# Mutating a minibinder against a FabA/FabZ dehydratase

The target is the beta-hydroxyacyl-(acyl-carrier-protein) dehydratase, FabA/FabZ, from Sporocytophaga.

Target sequence: MLQEKNFYKVQAVEPVTEGSLKVRVELNEKHKIFEGHFPGNPVVPGVCMVQMIKEMLSSVLEKELTLVTGDNLKFMNIVNPEVNKFLDFDINYKQLEDSVIKVNNTIFFEDKVFFKFSGTFK

Starting minibinder sequence: QRRWNRILILLTEILDDGVYEDPYIGSILDGPPTPEQIKGIKKSFKKLKDIPKVRELMNELKKVGYDELVN

Predicted complex (target, then binder):
Amino acid sequence: MLQEKNFYKVQAVEPVTEGSLKVRVELNEKHKIFEGHFPGNPVVPGVCMVQMIKEMLSSVLEKELTLVTGDNLKFMNIVNPEVNKFLDFDINYKQLEDSVIKVNNTIFFEDKVFFKFSGTFK
Amino acid sequence: QRRWNRILILLTEILDDGVYEDPYIGSILDGPPTPEQIKGIKKSFKKLKDIPKVRELMNELKKVGYDELVN
């Protein structure tokens, strides 16, 4: 898990209603991933954003989740952890049949949107 | 589309299993790789190719025409 390896720390979790939560994280700009992605210009990889969503949802649901589909990944703005140290996750999810969970997520901070994801976990 | 979904799944599993400290493998989905990204990704695959899930990822990347990254 990226959280266990200190890629990010959860600062706050705000359950809004059933199926909706907001999470604030602090990124670790000194994480080894950013040495190579990219030297002198750190950028959060898209797969790491999907993995963080998975880890947060697994924690809230208290379930081991696996990604089933990535239906839509939208890269709106680059996340540089030296500039964008804090991120907010707006996570909306719905349990469907056969233990499938449909997720829609926006990653943002203040008025800037970085990433949008829709997909399914199981 | 199904093959790219499988690649995303493998990447998330690889990150979850603790291969997260590799500086380049997580960049594969961020769009067409730059020459510098290609060099780094190739170096990462040479280092990690003995990990079974990484081999599976390398095989899936060949299927979508990314042979350059894994050779």
């Amino acid at each position: 898990m990226l959280q266990e390896k200190n890629f990010y720390k959860v600062q706050a979790v705000e359950p809004v209603t059933e199926g909706s939560l907001k999470v604030r994280v602090e990124l670790n700009e000194k994480h080894k991933i950013f040495e190579g992605h990219f030297p002198g210009n750190p950028v959060v990889p898209g797969v790491c954003m999907v993995q963080m969503i998975k880890e947060m949802l697994s924690s809230v649901l208290e379930k081991e989740l696996t990604l089933v589909t990535g239906d839509n990944l939208k890269f709106m703005n680059i996340v540089n952890p030296e500039v964008n140290k804090f991120l907010d996750f707006d996570i909306n999810y719905k349990q469907l049949e056969d233990s499938v969970i449909k997720v829609n997520n926006t990653i943002f901070f203040e008025d800037k949107v970085f990433f949008k994801f829709s997909g399914t976990f199981k | 589309q199904r093959r790219w979904n499988r690649i995303l799944i493998l990447l998330t599993e690889i990150l979850d299993d603790g291969v997260y400290e590799d500086p380049y493998i997580g960049s594969i989905l961020d769009g067409p790789p730059t020459p510098e990204q290609i060099k780094g990704i190739k170096k990462s695959f040479k280092k990690l190719k003995d990990i079974p899930k990484v081999r599976e990822l390398m095989n899936e990347l060949k299927k979508v025409g990314y042979d350059e990254l894994v050779n």

All structures here are computer models, and every effect on binding is predicted from them rather than measured.

## Mutant 1: Y20→F

The starting sequence serves as the first working design. Its loop residue Y20 lies against target L2, K5, H31 and I33, and mutation to phenylalanine removes the ring's hydroxyl.

The mutation is predicted to be tolerated, but brings no clear gain and is not kept. F20 leaves the old partners for target V47, while binder E21 forms a salt bridge with target K5 and binder D16 approaches the like-charged target E64. These gains and losses may roughly cancel.

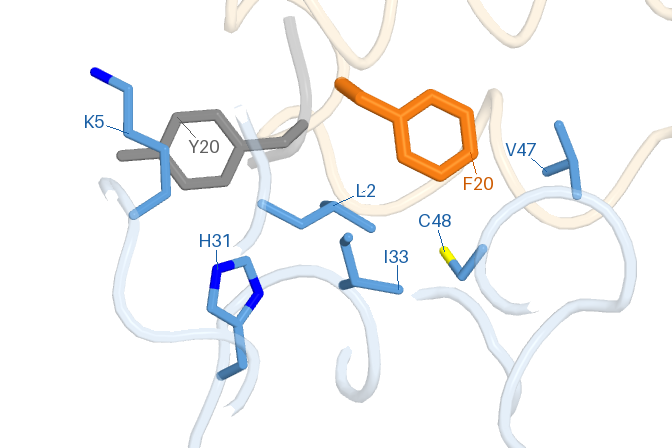
Y20→F near target L2, K5, H31, I33 and V47, with the old side chain gray, the new one orange and target residues blue. Here and below, any dashes link polar atoms that lie close in one sampled model; the description keeps to bonds found in a majority of the models.

## Mutant 2: L8→N

In the binder's first helix, L8 rests against target L67 and L73. Asparagine substitutes a polar amide of similar size.

The predicted effect is severely damaging, so leucine stays. The mutant cannot be placed reliably on the target, leaving its contacts unknown. An amide probably pays to shed its water and gains little from two leucine side chains.

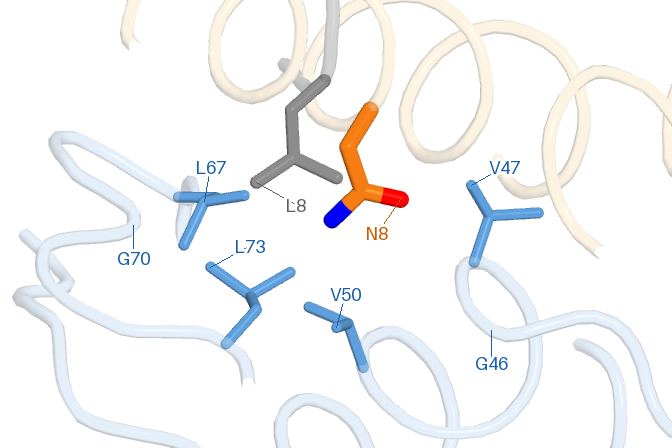
L8→N with target V47, V50, L67 and L73.

## Mutant 3: E21→D

Binder loop residue E21 only grazes target K32. Aspartate keeps the negative charge on a shorter side chain.

Shortening is predicted to be neutral, and the working design retains E21. D21 brushes target K5, H31 and K32, while binder Y20 loses target L2 and K5. Neither acid seems engaged closely enough for its length to matter.

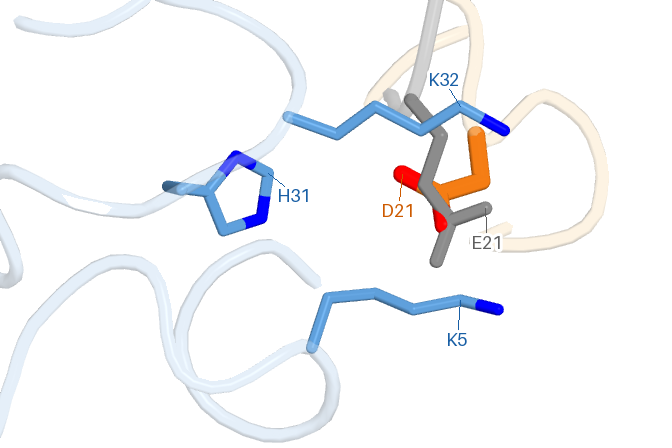
E21→D beside target K5, H31 and K32.

## Mutant 4: G26→L

G26, in the binder's second helix, makes only marginal contact with target P45 and V47. Leucine adds a branched hydrocarbon side chain.

This mutation is predicted to be strongly advantageous, and the mutant becomes the working design. L26 nestles against target I33, P45 and V47. Binder Y24 gains target F38 and binder D30 gains target F75, although some contacts disappear, including the hydrogen bond from D30 to target H37. Leucine probably covers a hydrophobic patch that glycine leaves open, and it may also steady the helix.

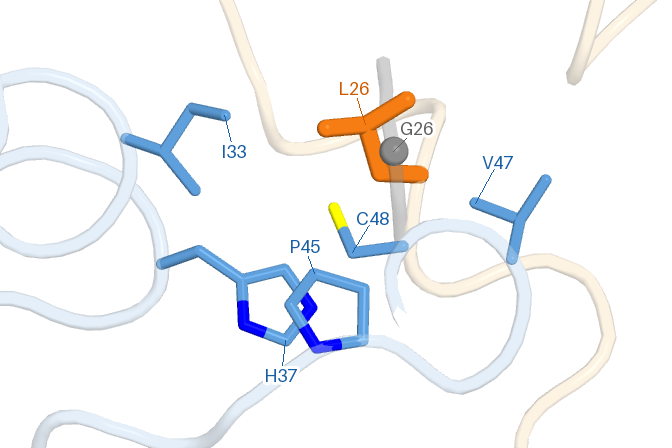
G26→L among target I33, H37, P45 and V47.

## Mutant 5: Y20→S

With L26 in place, binder Y20 touches target K5, H31 and I33. Serine removes the ring entirely.

The smaller residue is predicted to be tolerated, without displacing the working design. S20 has no lasting target contact, and binder P23, Y24 and D30 lose some packing. In possible compensation, binder L15 reaches target L2 and binder E21 pairs with target K5. Together with Y20→F, this suggests that the tyrosine's contacts are dispensable.

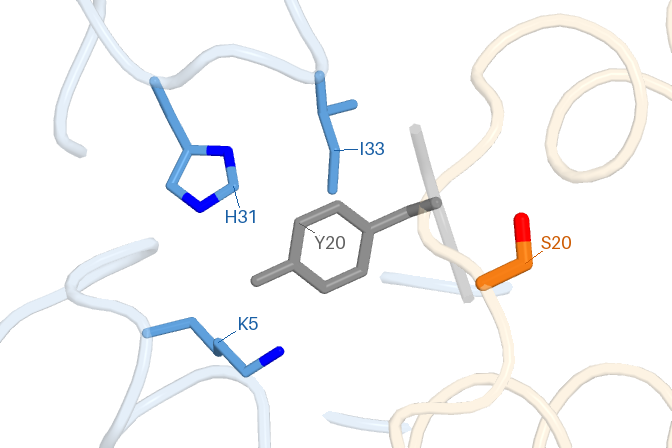
Y20→S near target K5, H31 and I33.

## Mutant 6: T12→V

T12, in the binder's first helix, lightly touches target V47, V50, Q51 and L67. Valine exchanges its hydroxyl for a methyl group.

Predicted binding is essentially unchanged, and threonine remains. V12 sits more snugly against target V50 and L67, but binder L26 loses target V47. Better packing at one position may be offset at another.

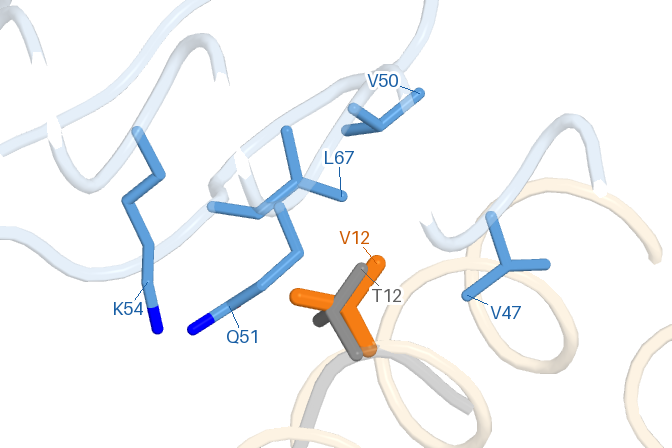
T12→V with target V47, V50, Q51 and L67.

## Mutant 7: Y24→F

In the binder's second helix, Y24 leans on target F38. Phenylalanine preserves the ring without its hydroxyl.

The mutation is predicted to be damaging and is set aside. F24 still meets target F38 and adds G36, while binder P23 loses target H37. No hydrogen bond from the hydroxyl to the target is seen, so the contacts offer no clear explanation.

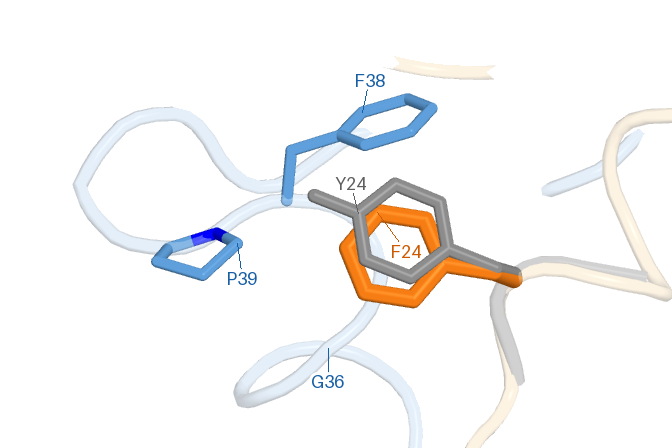
Y24→F beside target G36, F38 and P39.

## Mutant 8: D30→I

Binder loop residue D30 hydrogen-bonds to the backbone of target G46 and lies against P45 and F75. Isoleucine makes this position nonpolar.

The change is predicted to be strongly damaging, and D30 stays. I30 merely skims target H37, and binder Y20 loses target H31 and I33. Target G46 lies at the start of a helix, where exposed backbone NH groups typically welcome a carboxylate. Isoleucine cannot accept a hydrogen bond, which probably contributes to the loss.

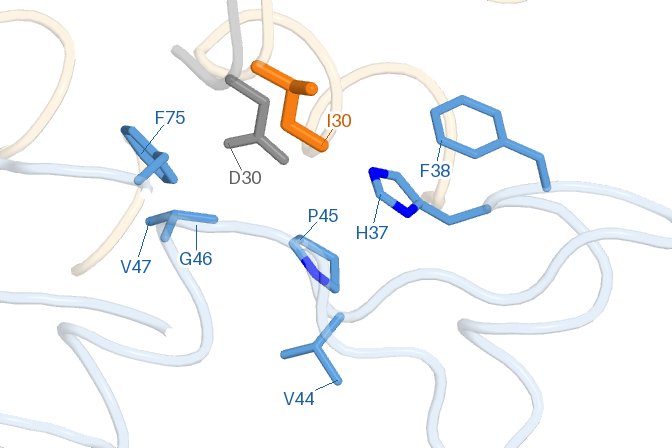
D30→I among target H37, P45, G46 and F75.

## Mutant 9: D30→S

The same binder aspartate, in contact with target P45, G46 and F75, now becomes a small, polar serine.

Serine too is predicted to be severely damaging and is not adopted. It makes only faint contact with target H37 and G46, and binder Y24 loses target F38. The two substitutions suggest that this site needs aspartate's charge and geometry, beyond mere bulk or polarity.

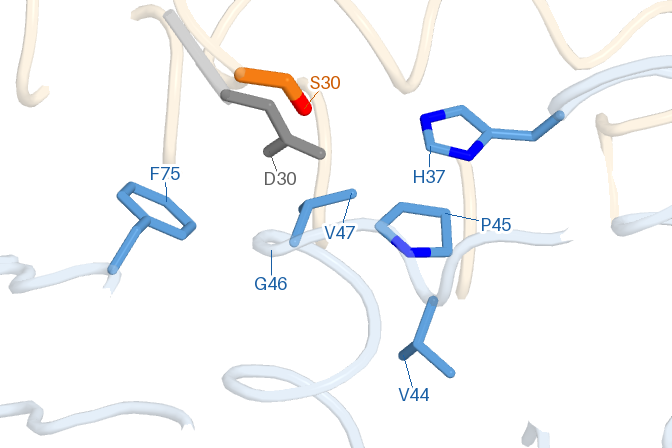
D30→S near target H37, P45, G46 and F75.

## Mutant 10: N5→F

N5, in the binder's first helix, hydrogen-bonds to the backbone of target strand residues V68 and G70 and rests on T69. Phenylalanine replaces its amide with an aromatic ring.

The prediction is a strongly damaging effect, so N5 is retained. F5 touches target G70 without either hydrogen bond, and binder Y20 loses its packing. The ring probably leaves the strand's polar backbone groups unsatisfied.

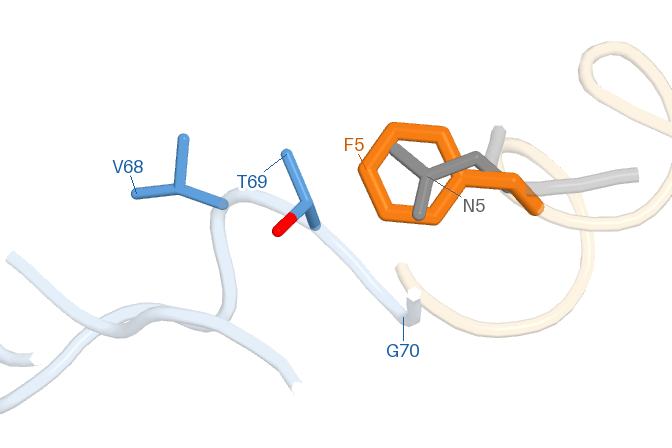
N5→F alongside target V68, T69 and G70.

## Mutant 11: L15→F

Farther along the binder's first helix, L15 fits against target V47, C48 and Q51. Phenylalanine is also hydrophobic, but larger and more rigid.

This mutation is predicted to be severely damaging and is discarded. No dependable bound arrangement emerges, so crowding by the ring is a plausible cause that the contacts cannot confirm.

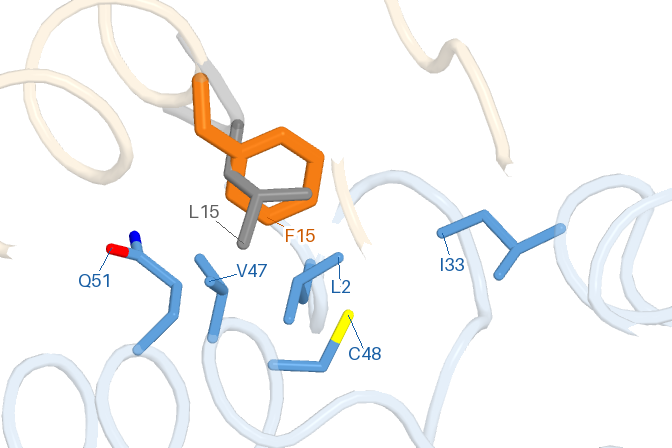
L15→F with target L2, V47, C48 and Q51.

## Mutant 12: Q37→W

From the binder's third helix, Q37 reaches target F38. Tryptophan offers that residue a broad aromatic surface.

The exchange is predicted to be damaging, leaving the working design unchanged. W37 scarcely meets target F38. Aromatic rings need suitable orientations to pack, and flexible glutamine may fit here more easily.

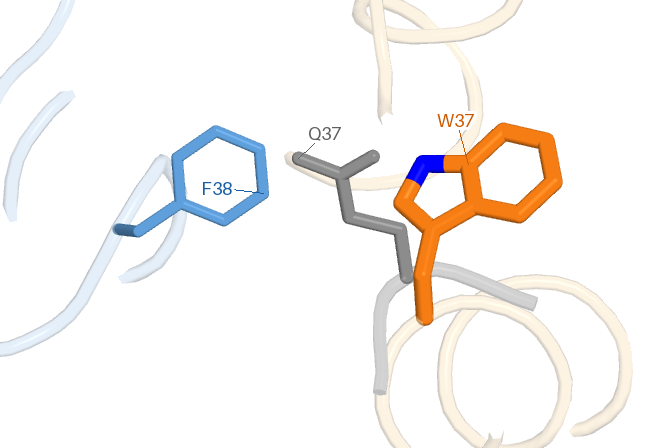
Q37→W beside target F38.

## Mutant 13: N5→V

Binder N5, which bonds to the backbone of target V68 and G70 and touches T69, now becomes a compact valine.

Valine is predicted to be strongly damaging, and asparagine again stays. V5 contacts target T69 and G70 but forms neither hydrogen bond, while binder P23, Y24 and D30 lose some packing. Since both small and large nonpolar residues fare poorly, the missing amide is the likely common cause.

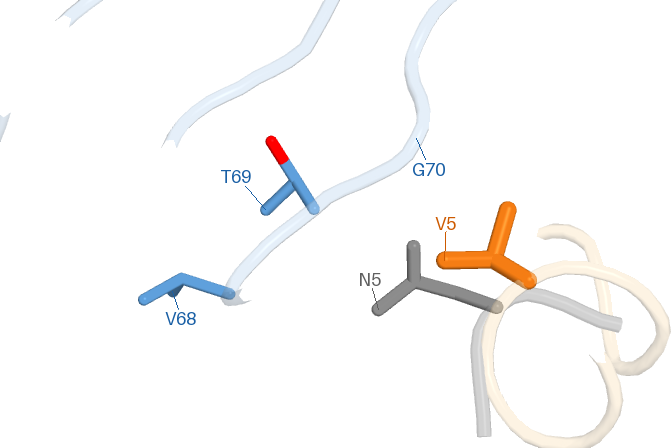
N5→V alongside target V68, T69 and G70.

## Mutant 14: S27→F

S27, in the binder's second helix, touches target H37 and F38. Phenylalanine greatly enlarges the side chain.

The extra bulk is predicted to be tolerated, though without benefit, so serine remains. F27 keeps target H37 and trades F38 for V43 and P45, while binder Y24 shifts from target F38 to H37. The ring appears to redistribute the packing without improving it.

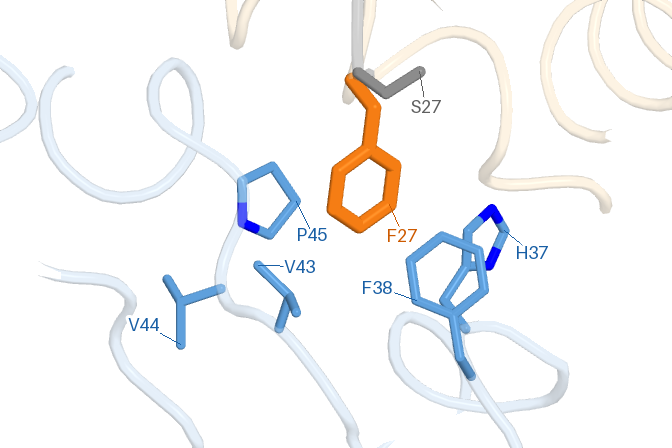
S27→F among target H37, F38, V43 and P45.

## Mutant 15: L15→V

Binder L15, seated against target V47, C48 and Q51, is now shortened to valine.

The mutation is predicted to be advantageous and joins L26 in the working design. V15 keeps leucine's partners and adds target L2. Nearby, binder T12 settles against target V47 and V50, and binder D16 against target Q51. A smaller side chain may let the helix sit closer, which would also fit the result for phenylalanine.

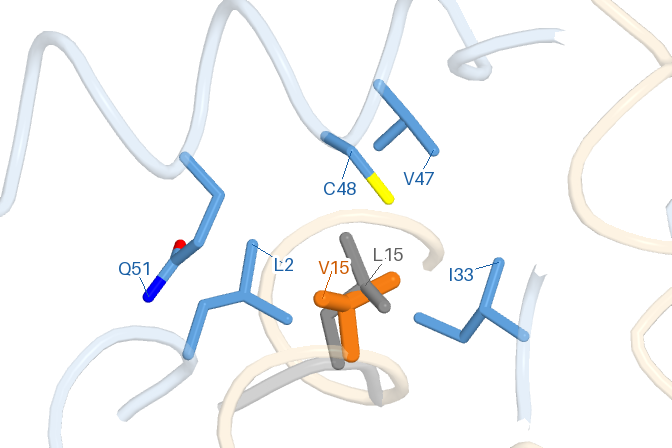
L15→V with target L2, V47, C48 and Q51.

## Mutant 16: R6→K

R6, in the binder's first helix, has no persistent contact with the target. Lysine conserves its positive charge.

The substitution is predicted to be damaging, so arginine is kept. K6 likewise lacks a steady target partner, and the interface contacts do not explain the difference.

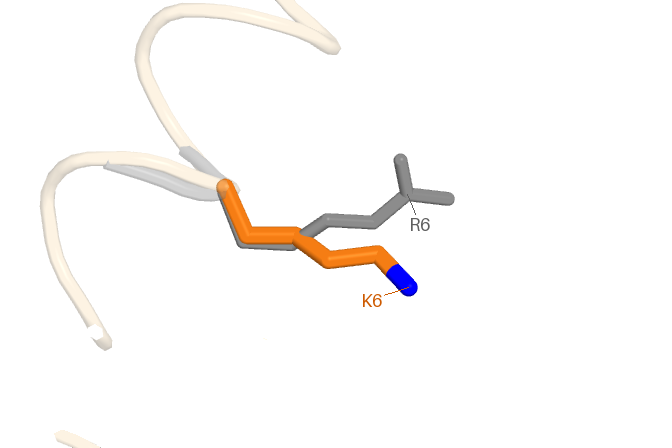
R6→K, with no target residue near enough to show.

## The resulting design: G26→L and L15→V

The best design carries G26→L and L15→V and is predicted to bind far better than the starting minibinder, with a confidently modelled interface.

Final sequence: QRRWNRILILLTEIVDDGVYEDPYILSILDGPPTPEQIKGIKKSFKKLKDIPKVRELMNELKKVGYDELVN

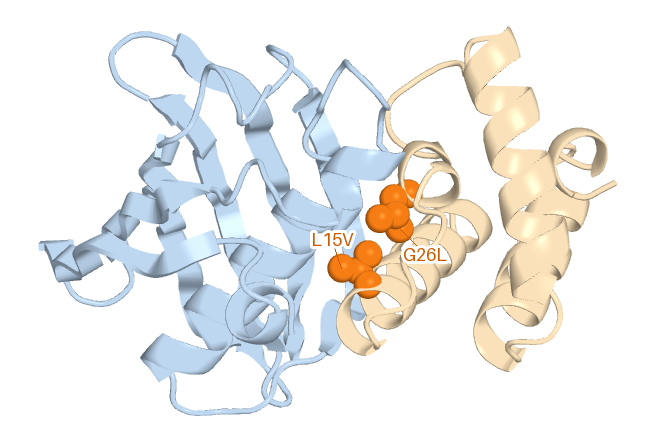
The final complex, with the target pale blue, the binder pale orange and the side chains from G26→L and L15→V as orange spheres.

## What this target wants from a binder

The predictions favor a hydrophobic center with carefully sized side chains. Leucine at binder position 26 covers target I33, P45 and V47, and a compact valine at 15 fits against target L2, V47, C48 and Q51. Leucine at 8 extends this surface to target L67 and L73.

They also favor polar anchors to the target's backbone: the amide of binder N5 for target V68 and G70, and the carboxylate of binder D30 for target G46. Around target F38, binder Y24 and Q37 are preferred to the alternatives tried. Binder positions 12, 20, 21 and 27 accept the tested substitutions without clear gain.

The changes most strongly disfavored in the binder are nonpolar residues at 5, asparagine at 8, an aromatic ring at 15 and loss of aspartate at 30. The predictions also advise against Q37→W, and against Y24→F and R6→K, however conservative those two appear.